# Mutating a minibinder against a VOC family protein

The target was a VOC family protein from Actinomycetota.

Target sequence: MTQTATPNPVTWFEIHSADPDRTKAFYGSVFGWTFDDSMPGYSMIDLGDGAPIGGGIAHNDNQYPNDAVFLVQVPDVAAALAAVTEHGGSVVAEQQQTPIGLTFGYAANPDGSVFGVWCPPAE

Starting binder: SNYSKLSSYRRRAIGLFLYEFILKKEKFEKMSKEELEKLFQKYVEWMAEFDEDLAKEYEEVFKKYLSQ

Structure prediction before any mutation:
């Protein structure tokens, strides 16, 4: 019943890189990560079946900083982005919808640190 | 509008689609080939709205996946 007080969890992370091959080599060497590159422009990180969080590496197209961002899972991305603005943050990317119904957006906190929000499609 | 910024964020959303593939792949394994073809066509059309070259790359990847 009262699930509205439960903190929205971090359930994904993304590494944005101008040189994804070098980034993958680094994390592969240091932490043993392996990658699925079957989809152009995005490498899925294989962290093992028991990993609490998944992640990916995306080319930043030389238009965004090299960074690593978490994504908070929320029930309503547009509402979350509105709340970000209300509390002194800013919207970096307005809500986008994918064909399967997954939605996402990106924001910055008041200090300028970028993070994402997303909502999986309804079951 | 800044189409390059939108294109980059939509590429990241493809990664979240693959997150569903990784975590929910039993759902995709239960879909018929016909259902997958329709879903993949929707993704190609959606990607073509912001990056025509990327959409063509994904169309080839999807065709290869379906031919297995």
């Amino acid at each position: 019943m009262t699930q509205t007080a439960t903190p929205n969890p971090v359930t994904w992370f993304e590494i944005h890189s101008a040189d994804p091959d070098r980034t993958k080599a680094f994390y592969g060497s240091v932490f043993g990560w392996t990658f699925d590159d079957s989809m152009p422009g995005y490498s899925m990180i294989d962290l093992g079946d028991g990993a609490p969080i998944g992640g990916g590496i995306a080319h930043n197209d030389n238009q965004y900083p090299n960074d690593a961002v978490f994504l908070v899972q929320v029930p309503d991305v547009a509402a979350a982005l509105a709340a970000v603005t209300e509390h002194g943050g800013s919207v970096v990317a307005e809500q986008q919808q994918t064909p399967i119904g997954l939605t996402f957006g990106y924001a910055a906190n008041p200090d300028g640190s970028v993070f994402g929000v997303w909502c999986p499609p309804a079951e | 509008s800044n189409y390059s910024k939108l294109s980059s964020y939509r590429r990241r959303a493809i990664g979240l689609f693959l997150y569903e593939f990784i975590l929910k792949k039993e759902k995709f394994e239960k879909m018929s080939k016909e259902e997958l073809e329709k879903l993949f066509q929707k993704y190609v059309e959606w990607m073509a709205e912001f990056d025509e070259d990327l959409a063509k790359e994904y169309e080839e990847v999807f065709k290869k996946y379906l031919s297995q």

All structures and effects described here were computed, and none was confirmed by experiment.

## Y9->V/R11->L/L16->N/E57->Y

These four mutations were predicted to diminish binding relative to the starting design, which remained the current lead. The variant could not be placed reliably on the target. In the lead's first helix, L16 sat among target W12, L71, L102, F104 and W118, Y9 rested on target V92, A93 and Y106, and R11 formed a salt bridge with target D61. E57, in helix 3, touched target P40. Putting a polar asparagine into the hydrophobic patch around L16 was a plausible cost, though any of the four could have contributed.

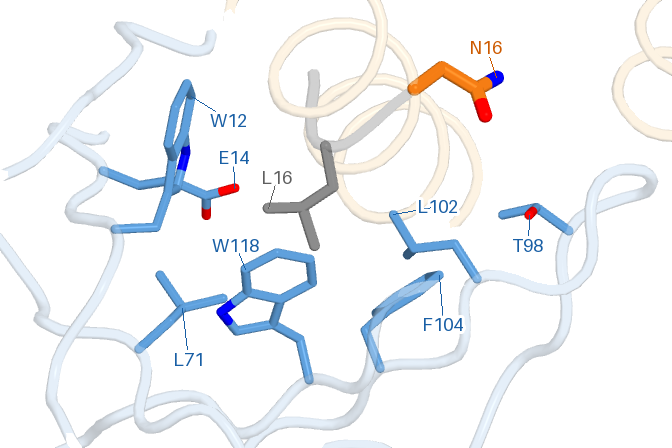
L16->N overlaid on the earlier pose near target W12, L71, F104 and W118, with the old side chain gray, the new one orange and target residues blue. The close-ups each come from a single predicted structure, whose polar contacts are dashed; some don't hold up in repeat predictions, and the text doesn't count them.

## K42->S/F62->E

Predicted affinity was lower with this pair, and the pose shifted. In helix 2, serine kept the contact that K42 had made with target P99. In helix 3, F62 had leaned on target M39, whereas glutamate found no stable partner. A carboxylate is a poor match for methionine's nonpolar side chain, making F62->E the likelier culprit.

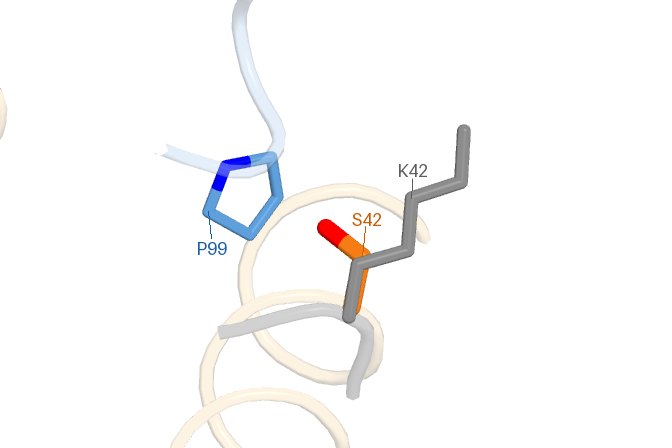
K42->S beside target P99.

## Y9->K/Y43->R

Replacing both tyrosines was expected to hurt severely, and no dependable pose emerged. Y9 had covered target V92, A93 and Y106, while Y43, in helix 2, had lain against target T98, P99 and I100. Both surfaces are largely nonpolar, so flexible, charged side chains probably made poor substitutes for broad aromatic rings.

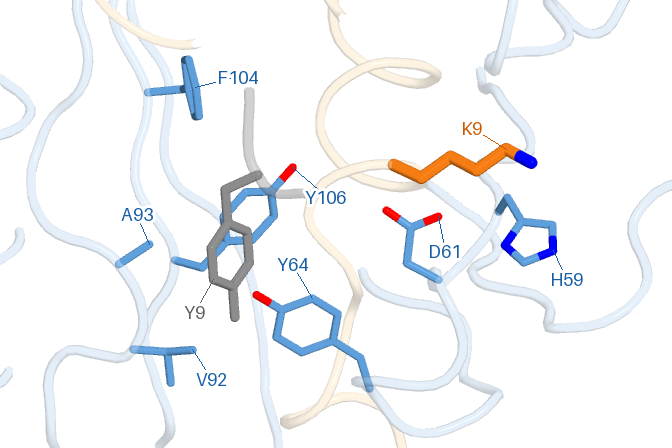
Y9->K overlaid on the earlier pose near target V92, A93 and Y106.

## K5->I/S8->L

This variant left predicted affinity about the same and was not kept. Near the start of helix 1, K5 had touched target Y64 and made a backbone hydrogen bond with it; isoleucine only grazed target V92. L8 preserved the serine's contact with Y64 and added target H16. Elsewhere, binder R12, F28 and Y43 lost contact with target Y106, I100 and T98, respectively, so gains and losses may have cancelled.

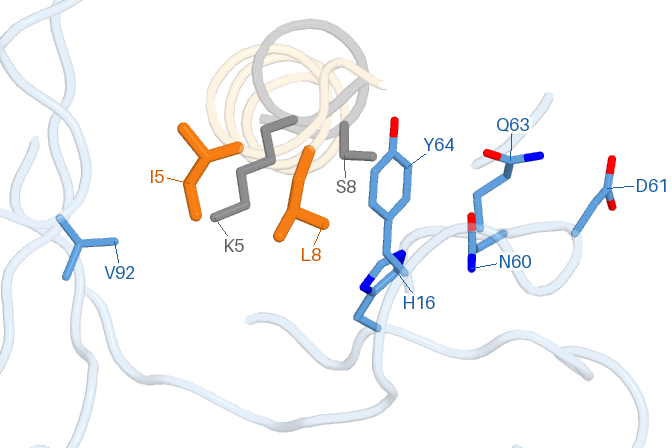
S8->L and K5->I near target H16, Y64 and V92.

## S8->L/L18->I/F28->L/K42->E

Together, these mutations were expected neither to help nor to hurt, and the lead stood. L8 met target N60 and Y64. Farther along helix 1, I18 kept target M39 but lost M44, L28 gave up target I100, and the unchanged F21 gained target I100 and P121. E42 still touched target P99, suggesting that this contact did not depend on lysine's positive charge.

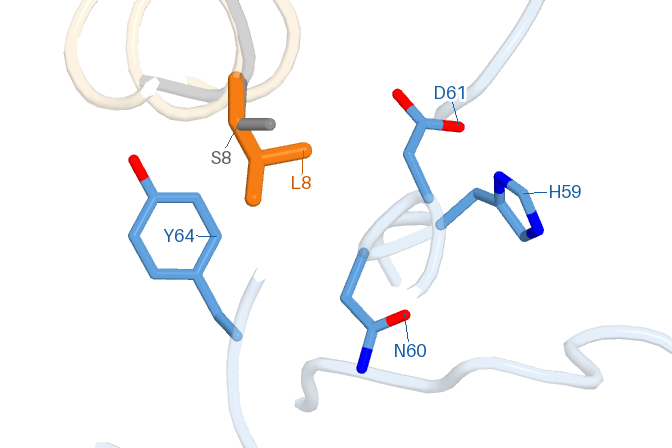
S8->L near target N60, D61 and Y64.

## R12->L/L39->I/E57->D/Y58->D

Binding was predicted to diminish here, with the variant's position left uncertain. Binder R12 had lain against target E14, H16, Y64 and Y106, hydrogen-bonding to H16 in a way leucine's side chain cannot. Y58, in helix 3, had covered target M39 and P40 and hydrogen-bonded to the P40 backbone; aspartate lacks both its ring and its reach. Those losses looked more serious than the conservative swaps at L39, beside target I100, and E57, beside target P40.

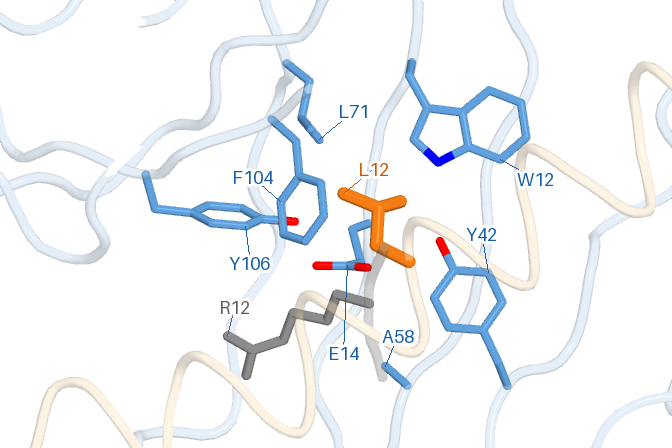
R12->L near target W12, E14, F104 and Y106.

## Y9->R/G15->N

This pair was expected to hurt, and the modelled complex was unreliable. Arginine removed the Y9 ring from target V92, A93 and Y106. G15, midway along helix 1, had only brushed target W12, Y42 and M44. A glycine facing the target can let a helix approach closely, so adding a side chain may have crowded the interface.

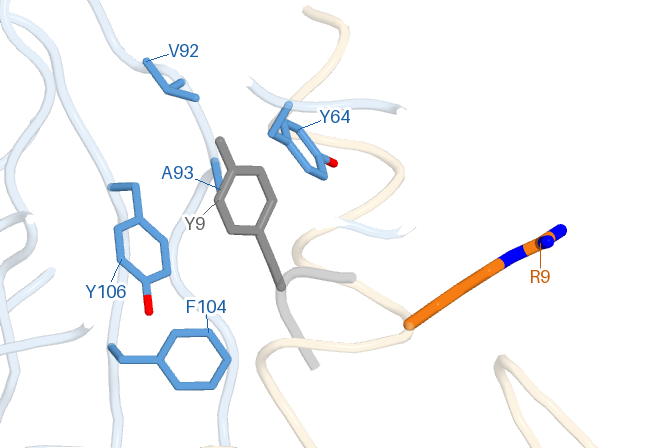
Y9->R overlaid on the earlier pose near target V92, A93 and Y106.

## R11->N/E57->Q

Predicted affinity held roughly steady with these two amides, which were not carried forward. N11 lost the salt bridge to target D61 and made no lasting contact, while Q57 stayed on target P40. The bridge therefore seemed dispensable, perhaps because exposed charge pairs compete with water, although Q57 could have offset its loss.

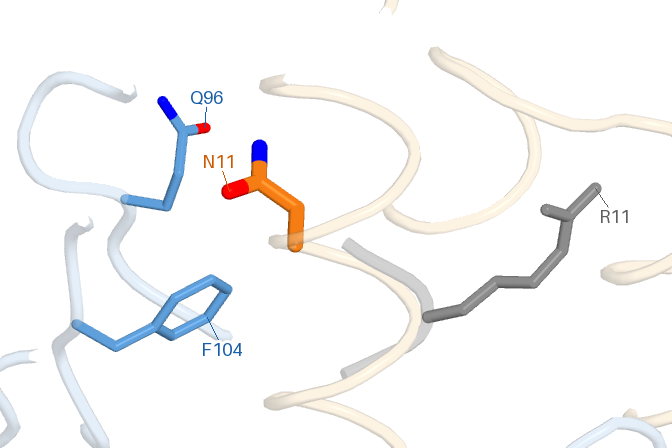
R11->N with target Q96 and F104, the old binder overlaid on the new pose.

## G15->R/L16->V

Changing these neighbors lowered predicted affinity and left no trustworthy pose. Arginine needed far more room than G15 had occupied near target W12, Y42 and M44. Valine is hydrophobic but shorter than leucine and less suited to a helix, so it may have failed to fill the patch between target W12, F104 and W118. Either change could have explained the result.

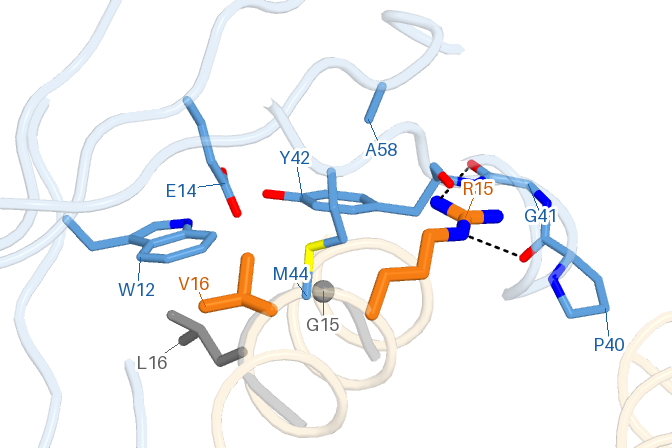
L16->V and G15->R near target W12, E14, Y42 and M44.

## L6->R/R11->A/L54->Q/E57->S

This set was predicted to diminish binding, and its placement was unresolved. In the lead, L6 had skimmed target Y64 and Q96, R11 had paired with target D61, and L54 and E57 had flanked target P40, L54 only lightly. These modest contacts did not clearly explain the loss, particularly as an earlier variant had tolerated losing the salt bridge.

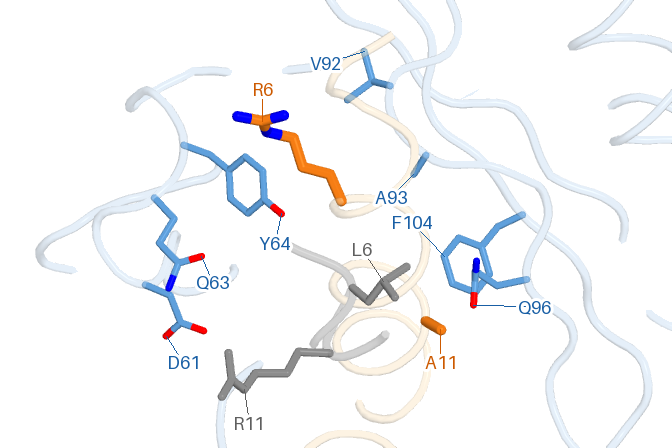
R11->A and L6->R overlaid on the earlier pose near target D61, Y64 and Q96.

## Y9->F/Y58->Q

Predicted affinity was lower for this variant, which lacked a convincing pose. F9 retained a ring for target V92, A93 and Y106, shedding only a hydroxyl. Q58 removed the ring that had covered target M39 and P40 and may also have broken the hydrogen bond to the P40 backbone. That was the larger chemical change, but a role for the Y9 hydroxyl could not be excluded.

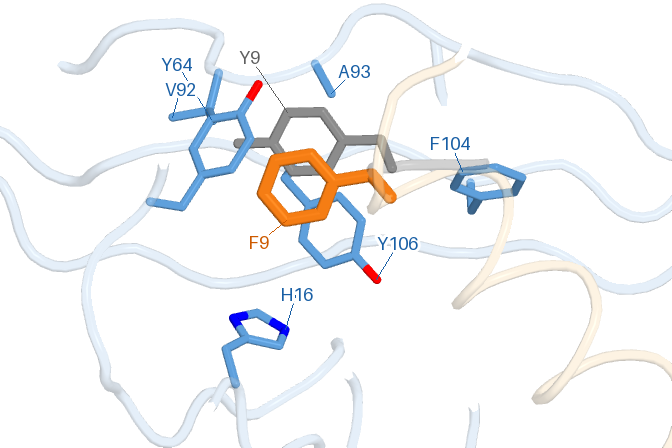
Y9->F near target V92, A93, F104 and Y106.

## F28->L/S67->A

Little change in binding was predicted, so the starting design remained the current lead. Binder position 67, at the end of helix 3, had no persistent target contact with either side chain. L28 again lost target I100, and binder R12 lost target Y106. Two neutral variants containing F28->L suggested that this ring contributed little.

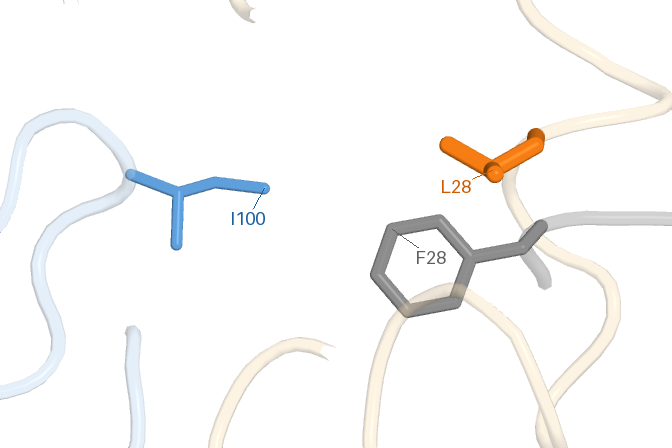
F28->L beside target I100.

## S8->L/F17->M/L18->I/K24->M

These four helix 1 mutations were predicted to boost binding, and the variant became the current lead. L8 stayed on target Y64, and I18 added target Y42 to the M39 and M44 contacts of the old leucine. M17 gave up a faint touch on target L102. K24 had lacked a regular partner, but M24 reached target P121, a natural match for its nonpolar chain.

The unchanged binder E20 also gained hydrogen bonds to target T98 and the L102 backbone, although binder D51 came near the like-charged target D61. Since S8->L and L18->I had already appeared together in a neutral variant, the methionines may have mattered, but neither was tested alone.

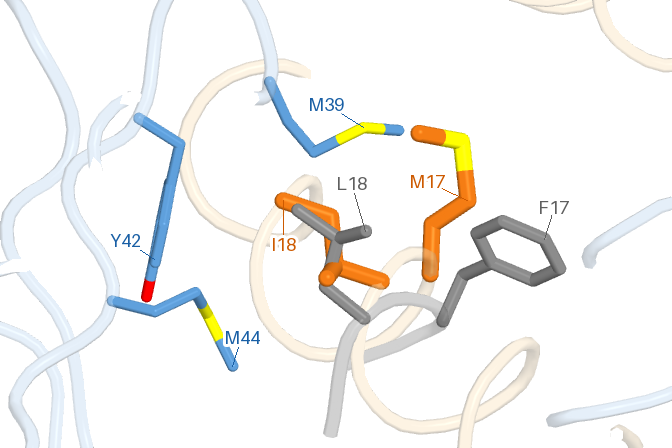
L18->I and F17->M with target M39, Y42 and M44.

## S7->L/E57->K

Predicted affinity was much higher than the current lead's, and this variant replaced it, retaining the previous four mutations. The mutated residues' own contacts explained little: L7 lost the serine's slight touch on target Y64, and K57 lay on target P40 just as glutamate had.

Nearby, however, binder L6 gained contacts with target A93 and E94 and a backbone hydrogen bond with Q96. Binder I14 lost target Y42, and binder F28 and Y43 lost target I100. Leucine favors helices and might have steadied the start of helix 1, while lysine might have suited the acidic target's overall charge. Neither idea was tested separately.

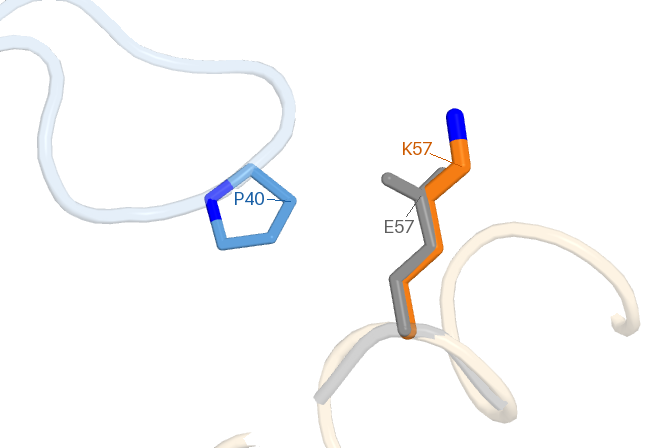
E57->K beside target P40.

## I14->L/F21->L

Against the new lead, this pair was expected to make little difference and was not retained. Like isoleucine, L14 made only glancing contacts, now with target P40, G41 and Y42. L21 held target M39 more loosely than phenylalanine had. Binder Y43 regained target I100, but binder A13 lost target Y106, and binder E20 and M24 lost target P121. Both helix 1 positions appeared tolerant of these hydrophobic swaps.

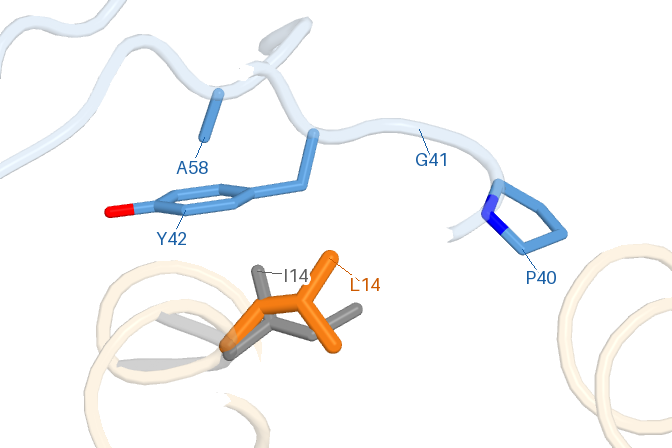
I14->L near target P40, G41, Y42 and A58.

## L16->M/L39->P/L54->Y/V61->A

This combination was expected to hurt badly, and no credible pose was found. Methionine put a more flexible chain into the L16 patch around target W12, F104 and W118. L39 had touched target P99 and I100, and proline there probably disrupted helix 2. In helix 3, Y54 added bulk beside target P40, while A61 trimmed a side chain that had met target M39 and P40. The blame could not be assigned to any one mutation.

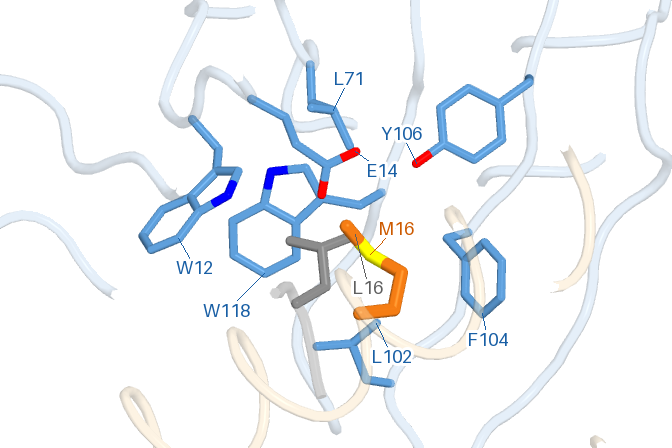
L16->M among target W12, L71, L102, F104 and W118.

## The resulting design

The best design carried S7->L/S8->L/F17->M/L18->I/K24->M/E57->K. Its modelled interface was confident, and its predicted affinity was far higher than the starting design's.

Final binder: SNYSKLLLYRRRAIGLMIYEFILMKEKFEKMSKEELEKLFQKYVEWMAEFDEDLAKKYEEVFKKYLSQ

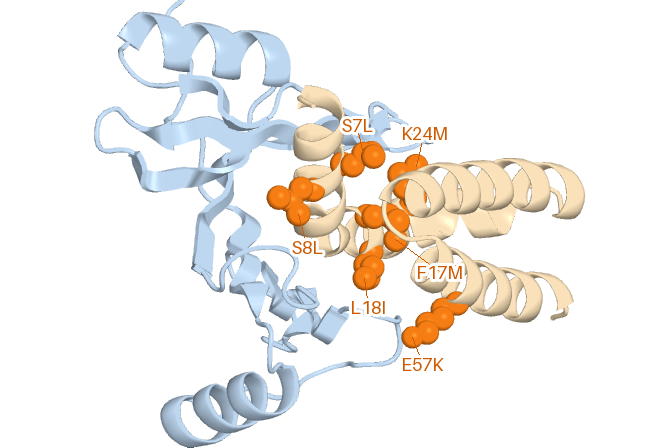
The whole final complex, with the target pale blue, the binder pale orange and side chains that differ from the start as orange spheres.

## What this target wants from a binder

The predictions favored a hydrophobic center on helix 1, with L16 among target W12, L71, L102, F104 and W118, and Y19 on target W12 and W118. Around it, they favored Y9 on target V92, A93 and Y106, a long polar R12 reaching target H16, Y64 and D67, and E20 hydrogen-bonding to target T98 and the L102 backbone.

Two target loops took mainly nonpolar side chains. Binder I18, Y58 and V61 gathered around the loop bearing M39 and P40, while binder L39, Y43 and W46 met the one bearing P99 and I100. Binder L8 on target Y64 and M24 on target P121 extended this coverage, and L7 with K57 accompanied the largest predicted gain.

Every variant that replaced binder Y9, G15, L16, L39, L54 or Y58 had lower predicted affinity, though always with other mutations present. The predictions thus argued against enlarging G15, reshaping L16, trading interface aromatics for charged residues or putting proline in helix 2. Binder positions 14, 21 and 28 appeared more forgiving of conservative hydrophobic changes.